# Substitutions in a nanobody against ribosomal protein uS17

The target was small ribosomal subunit protein uS17 from Bacteria candidate phyla.

Target sequence: MRRLNGIIVSDKMNKTAVVEVAYLRLHSRYKKYYKVTKRFKAHNENNEYKVGDNVTIEETRPLSKEKRWKIIAKI

Starting nanobody, numbered sequentially along the chain: QLQLVESGGGLVQPGGSLRLSCEASGFTVEFEYMGWYRQAPGKQRELVAIIRISGRTNYADSVKGRFTISRDNAKNTVYLQMNSLRPEDTAIYYCAKSSAFYGSSSEENRYYWGKGTPVTVSS

Here is the predicted structure of the unmutated complex.
């Protein structure tokens, strides 16, 4: 099971948070690292976690077509 | 060594304005999630505003329309413009760095806090 660390950037959906995760990529032409971000919908049981929280999300079996992650901890 | 130095706090009357500054060193604010948090006496620290790596922003409901977070990447500085201040905005305001990296150590993926700048709103 994959785990990612990210920050909650939306908590407006019931039991669902949007988590933004950043990682480094190497630009092959310039030989420089740059940051890339991705967003994941994660299950937010009881709407416990709020915008601005650093969280760990864990991959799960699909809870819906777009929701394959759940929040397991606040960092 | 990372440092966050907040400034711009002070005493202000209700309805007034303040601009807080957070000058960062040891990292580049453009490539980090940066935020302002506040803590009033006897209360938990709460989110005020964040500015994401993309430049998009989020605000606590209590400050929407009154506060604006921004950054100046050339000065490696984050700002909080606080307008229409109320007594309930009285708190110590903290600048924070948050990082959301794959595989980083938990310390590198946690908040790094400034020392805070006090704001008092009273007549």
């Amino acid at each position: 099971m994959r785990r990612l660390n990210g920050i909650i950037v939306s908590d407006k959906m019931n039991k669902t948070a949007v988590v933004e995760v950043a990682y480094l990529r190497l630009h092959s032409r310039y030989k420089k690292y740059y940051k890339v971000t991705k967003r994941f919908k994660a299950h937010n049981e009881n709407n416990e976690y709020k915008v601005g929280d650093n969280v760990t999300i864990e991959e799960t079996r699909p809870l819906s077509k777009e929701k394959r992650w759940k929040i397991i901890a606040k960092i | 060594q990372l440092q966050l130095v907040e400034s711009g706090g002070g005493l202000v009357q209700p309805g007034g304005s303040l601009r807080l500054s957070c000058e960062a060193s040891g990292f580049t604010v453009e490539f980090e999630y940066m935020g302002w948090y506040r803590q009033a006496p006897g209360k938990q620290r709460e989110l005020v505003a964040i500015i994401r790596i993309s430049g998009r922003t989020n605000y606590a409901d209590s400050v929407k329309g009154r506060f604006t977070i921004s950054r100046d990447n050339a000065k490696n500085t984050v700002y909080l413009q606080m307008n229409s201040l109320r007594p309930e905005d009285t708190a110590i305001y903290y600048c924070a760095k948050s990082s959301a990296f794959y595989g980083s150590s938990s310390e590198e993926n946690r908040y790094y806090w400034g020392k805070g700048t006090p704001v008092t709103v009273s007549s």

All structures and binding changes reported here were predicted, not measured.

## R52H

According to the structural model, R52H decreased binding. In the binder's CDR2, R52 had packed against target V9, close to the like-charged target R39. Histidine left the complex without a reliable pose, suggesting that arginine's reach mattered more than any repulsion.

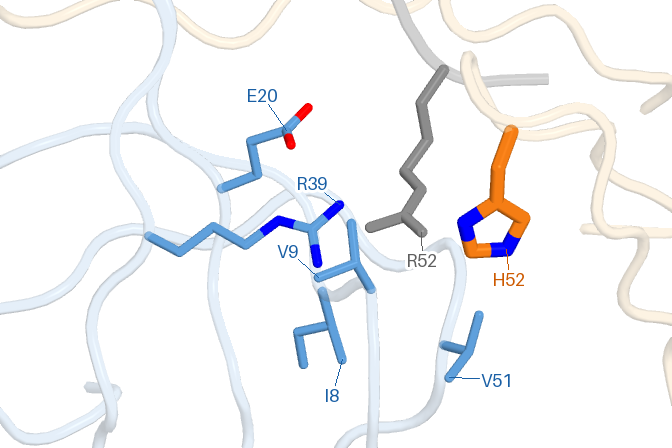
R52H near target V9, E20 and R39, with the old side chain gray, the new one orange and target residues blue. The close-ups each come from a single predicted structure, whose polar contacts are dashed; some don't hold up in repeat predictions, and the text doesn't count them.

## I50L

The prediction for I50L was a large rise in binding. In CDR2, I50 had only grazed target I7, I8, V51 and G52, whereas leucine packed against I7. Its different branching probably fitted this hydrophobic strand residue better, outweighing a lost hydrogen bond from binder Y111 to the target N54 backbone. I50L was carried forward.

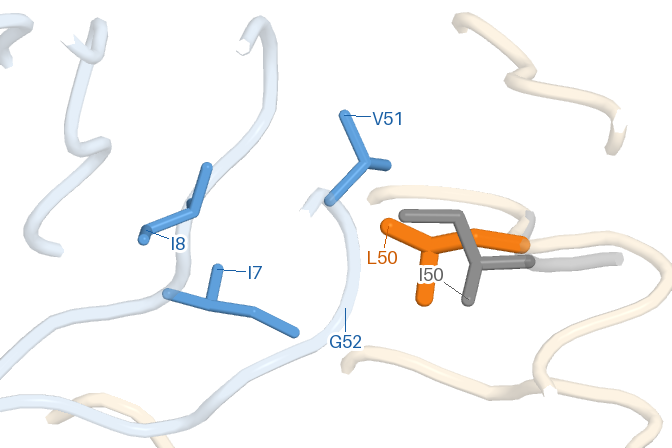
I50L beside target I7, I8, V51 and G52.

## N58M

In the modelled complex, the N58M mutant bound far less favorably than the best design so far. Methionine kept this CDR2 position against target V51 and added packing on target V9, but lost asparagine's hydrogen bond to the V9 backbone. Nonpolar contact apparently could not replace that bond.

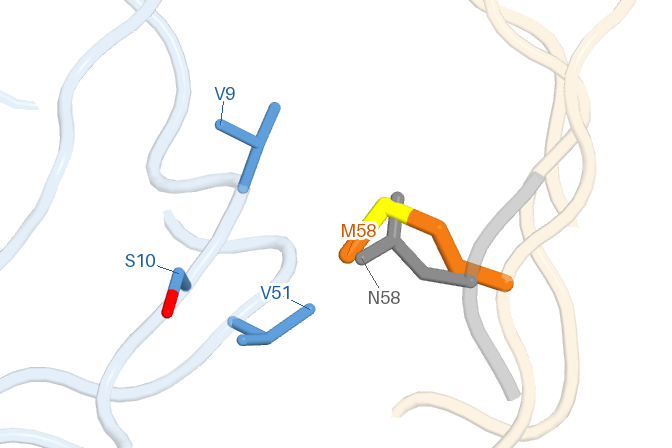
N58M beside target V9, S10 and V51.

## R52S+Y102L

The model indicated that R52S+Y102L greatly decreased binding. In the best design so far, binder R52 formed a salt bridge with target E20, while Y102 in CDR3 lay against target L4, V21 and Y23. The mutant could not be placed reliably, and neither substitution's effect was isolated.

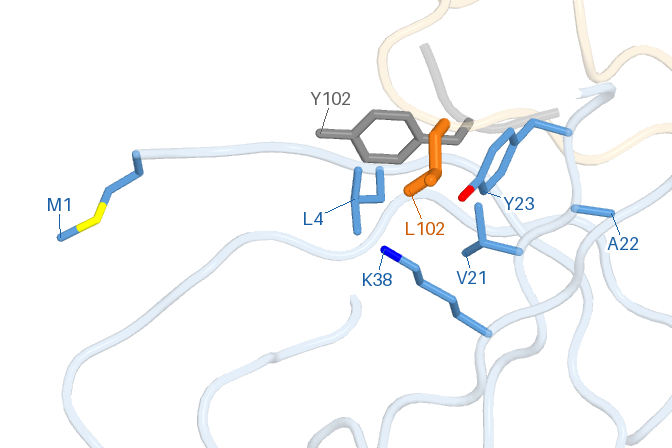
Y102L among target L4, V21, A22 and Y23.

## Y33R+L50M

For Y33R+L50M, predicted binding was sharply down. Binder Y33, in CDR1, and L50 had both rested on target I7, and Y33 had also hydrogen-bonded to target E20. No convincing pose emerged, possibly because two flexible side chains covered I7 poorly.

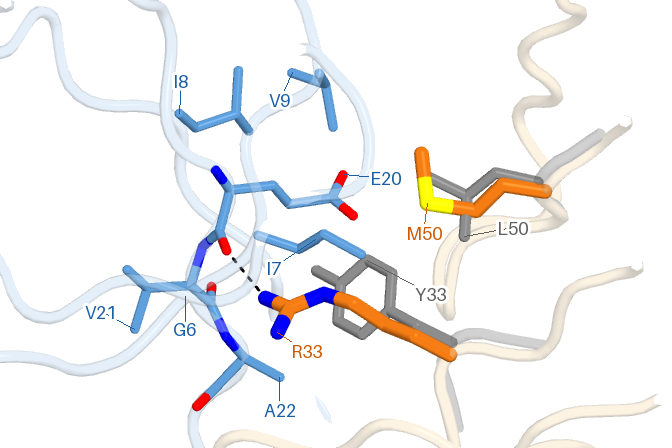
Y33R+L50M near target I7, V9 and E20.

## R56Y+S105N

In simulations, the R56Y+S105N mutant bound much less favorably than the best design so far. Binder R56 had sat near target R39, and binder S105 had brushed target N5. Neither replacement made a lasting contact. Binder L47 gained packing on target G52, but binder A100 lost target I7. Removing a like-charge pairing was evidently not enough to help.

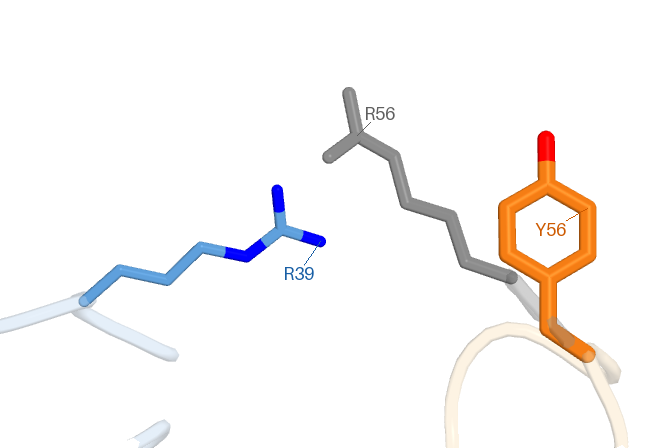
R56Y near target R39.

## I53E+A100M+S106K

According to the model, I53E+A100M+S106K greatly weakened binding. All three binder positions had supplied packing: I53 on target K35, A100 on target G6 and I7, and S106 on target I75. The mutant's pose was uncertain. Methionine may have crowded the backbone pairing of position 100 with target A22, although either new charge could also have contributed.

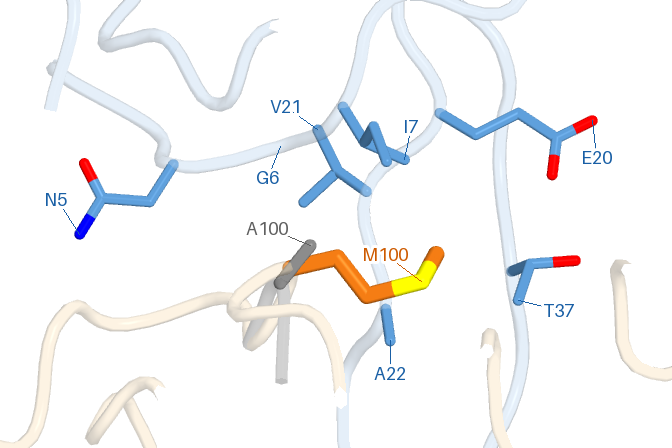
A100M near target G6, I7 and A22.

## N58D

The prediction for N58D was a steep fall in binding. Aspartate matches asparagine in size, but its side chain cannot donate a hydrogen bond to the target V9 backbone, and no dependable pose was found. Together with N58M, this suggested a need for the neutral amide.

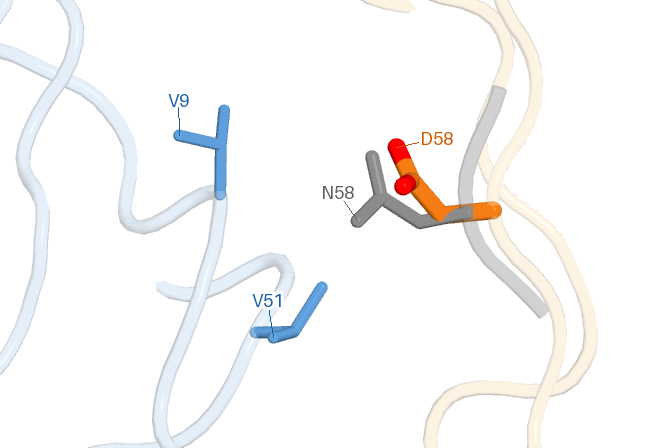
N58D beside target V9 and V51.

## Y33K+L50M

The simulated Y33K+L50M mutant bound far less favorably than the best design so far. Like Y33R+L50M, it lacked a well-defined pose. A positive charge near target E20 did not appear to compensate for disturbed packing on target I7, but the shared L50M substitution could also explain both losses.

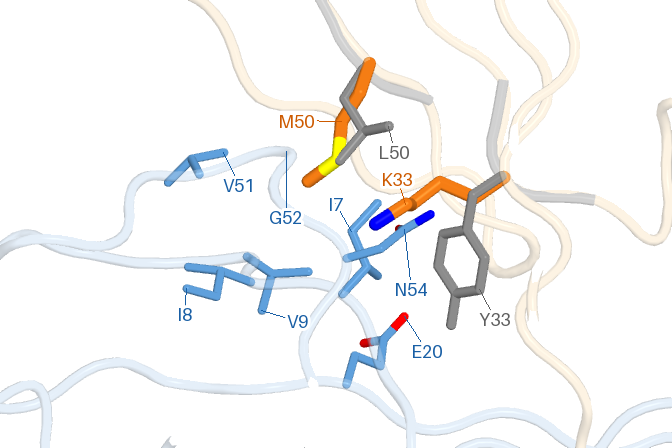
Y33K+L50M laid onto the earlier design's pose, near target I7, E20 and V51.

## I53L+F101L+Y102V

The structural model showed increased binding for I53L+F101L+Y102V. Binder L53 reached target T37 as well as K35, and L101 touched target A22 as well as L24. V102 preserved tyrosine's packing partners and its backbone bond to target A22, so a compact, strand-favoring side chain seemed sufficient. Elsewhere, binder D61 gained a salt bridge with target K12, while binder N109 lost packing on target N5. All three substitutions were carried forward, their separate contributions unresolved.

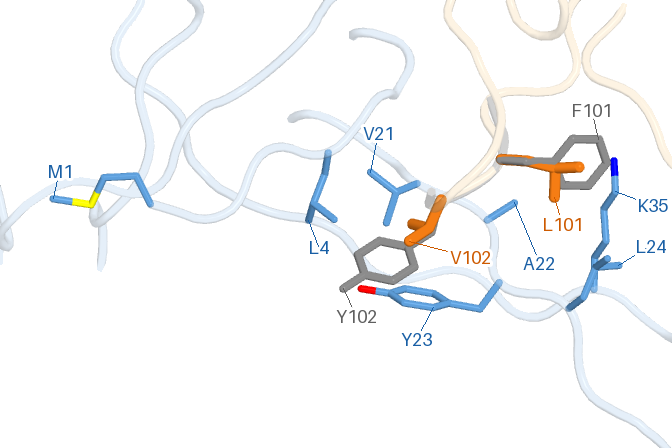
F101L+Y102V against target L4, V21, A22, Y23 and L24.

## F31L+L53I

With F31L+L53I, predicted binding was up. In CDR1, L31 kept the backbone hydrogen bond to target K35 and added packing on target Y34. The restored I53 contacted target K35 and T37 as leucine had, while binder L101 lost target A22. The Y34 contact was a plausible source of the gain, though F31L was not tested alone. Both substitutions were kept.

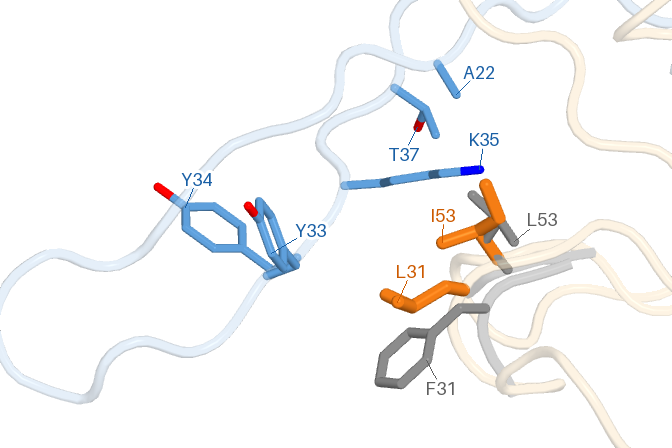
F31L+L53I beside target Y34, K35 and T37.

## R52K+S98I

In simulations, R52K+S98I bound much less favorably than the best design so far. Binder R52 had engaged both target E20 and the target V9 backbone, and S98 in CDR3 had hydrogen-bonded to target N54. No reliable pose remained. Lysine may not have spanned arginine's two partners, and isoleucine lacks serine's hydroxyl.

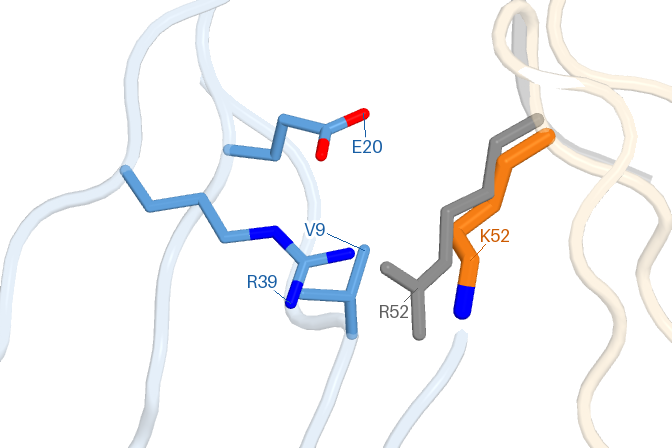
R52K near target V9, E20 and R39.

## L101G+V102Y+G103S

According to the model, L101G+V102Y+G103S strongly decreased binding. G101 exchanged packing on target Y23 and L24 for a backbone bond to target N5, which S103 only skimmed. Binder positions 100 and 102 both lost their backbone bonds to target A22, suggesting that CDR3 had slipped from its pairing with the strand.

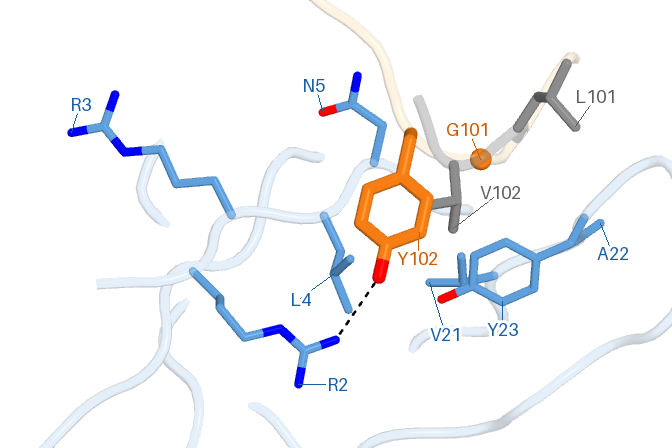
L101G+V102Y near target L4, N5, A22 and Y23.

## S99D

The computed result for S99D was a large drop in binding. Both residues at this CDR3 position made only marginal target contact. Elsewhere, binder S106 lost target I75 and binder Y111 lost packing on target G52, although other contacts formed. These shifts did not clearly explain the size of the loss.

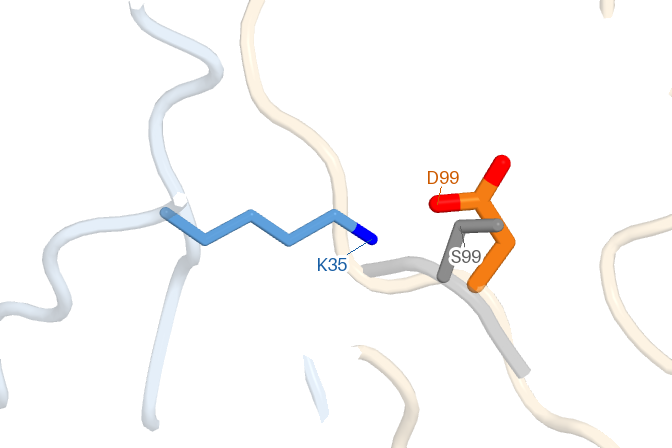
S99D near target K35.

## R56K+S98R+R110S

The modelled R56K+S98R+R110S mutant bound far less favorably than the best design so far. Contacts at binder positions 56 and 110 were essentially unchanged. R98 kept the hydrogen bond to target N54 and also reached target G6 and I7, but binder A100 lost its packing on I7, as did binder Y111 on target G52. The bulky arginine may have displaced its neighbors.

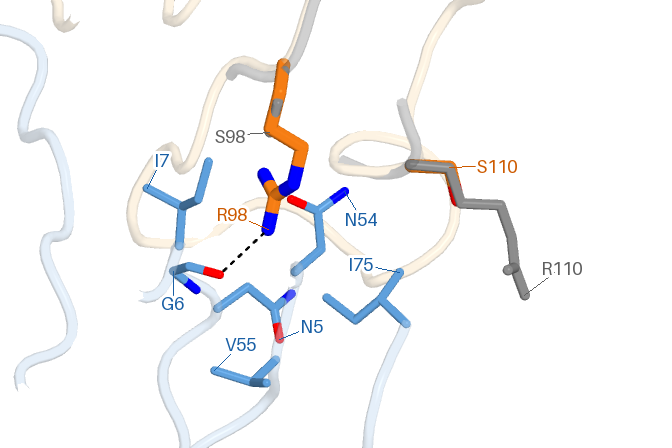
S98R+R110S among target G6, I7, N54 and I75.

## R52S+S99Y+R110Y

The model indicated that R52S+S99Y+R110Y greatly reduced binding. Binder S99 and R110 had scarcely met the target, whereas R52 had held target V9 and E20. As with every replacement of R52, the pose became uncertain, which implicated the missing arginine without excluding the two tyrosines.

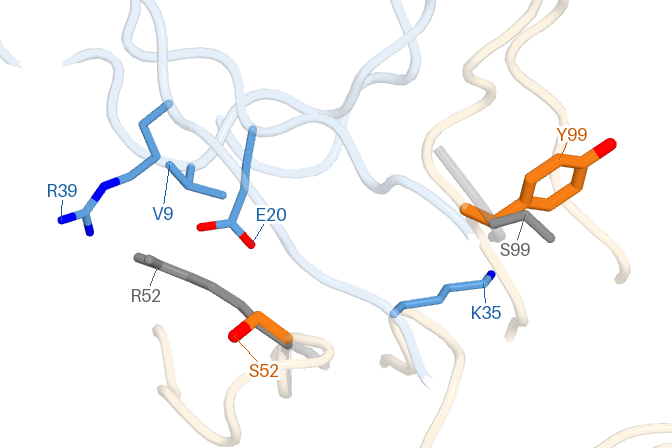
R52S+S99Y laid onto the earlier design's pose, near target V9, E20, K35 and R39.

## L31I+Y33W+S99D

For L31I+Y33W+S99D, predicted binding was far lower. Binder I31 lost both the packing on target Y34 and the backbone bond to target K35. Binder W33 kept tyrosine's contacts and extended to target V21 and A22, yet binder R52 lost its salt bridge and A100 its backbone bond. Tryptophan may have crowded the site, but S99D had already been very unfavorable alone.

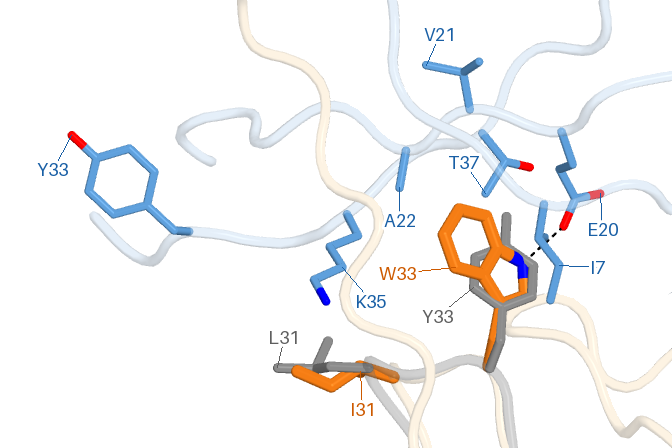
L31I+Y33W near target I7, E20, A22 and K35.

## What the predictions favor

The best design overall carried F31L+I50L+F101L+Y102V. Its interface was confidently modelled, and its predicted binding was far better than that of the starting nanobody.

Final sequence: QLQLVESGGGLVQPGGSLRLSCEASGFTVELEYMGWYRQAPGKQRELVALIRISGRTNYADSVKGRFTISRDNAKNTVYLQMNSLRPEDTAIYYCAKSSALVGSSSEENRYYWGKGTPVTVSS

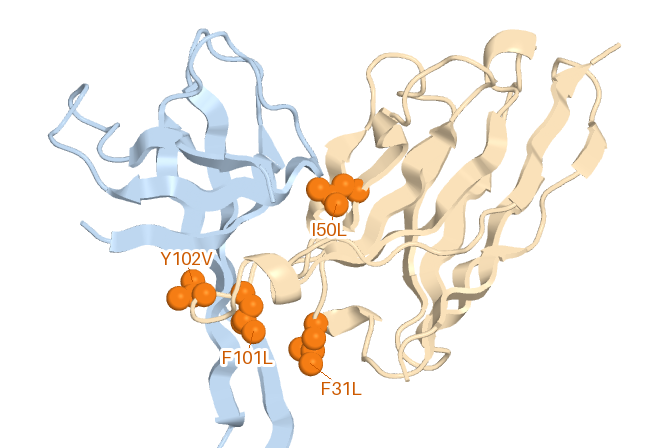
The final complex, with the target pale blue, the binder pale orange and side chains that differ from the start as orange spheres.

The predictions favor medium-sized aliphatic side chains against this target's strands. The clearest case is binder L50 on target I7. Binder L31 on target Y34, L101 on target Y23 and L24, and V102 on target L4, V21 and Y23 are supported only in combinations. Either isoleucine or leucine at binder position 53 covers target K35 and T37.

Around this packing, they favor keeping specific polar partners: binder R52 with target E20 and the V9 backbone, binder N58 with that same backbone, and, less certainly, binder Y33 with target E20 and binder S98 with target N54. Small residues at binder positions 98 to 100 appear to suit CDR3, where positions 100 and 102 pair with the target A22 backbone. The changes to avoid are replacing R52 or N58, placing aspartate at 99, and adding bulk or flexibility that wins new contacts at the cost of existing packing and backbone bonds.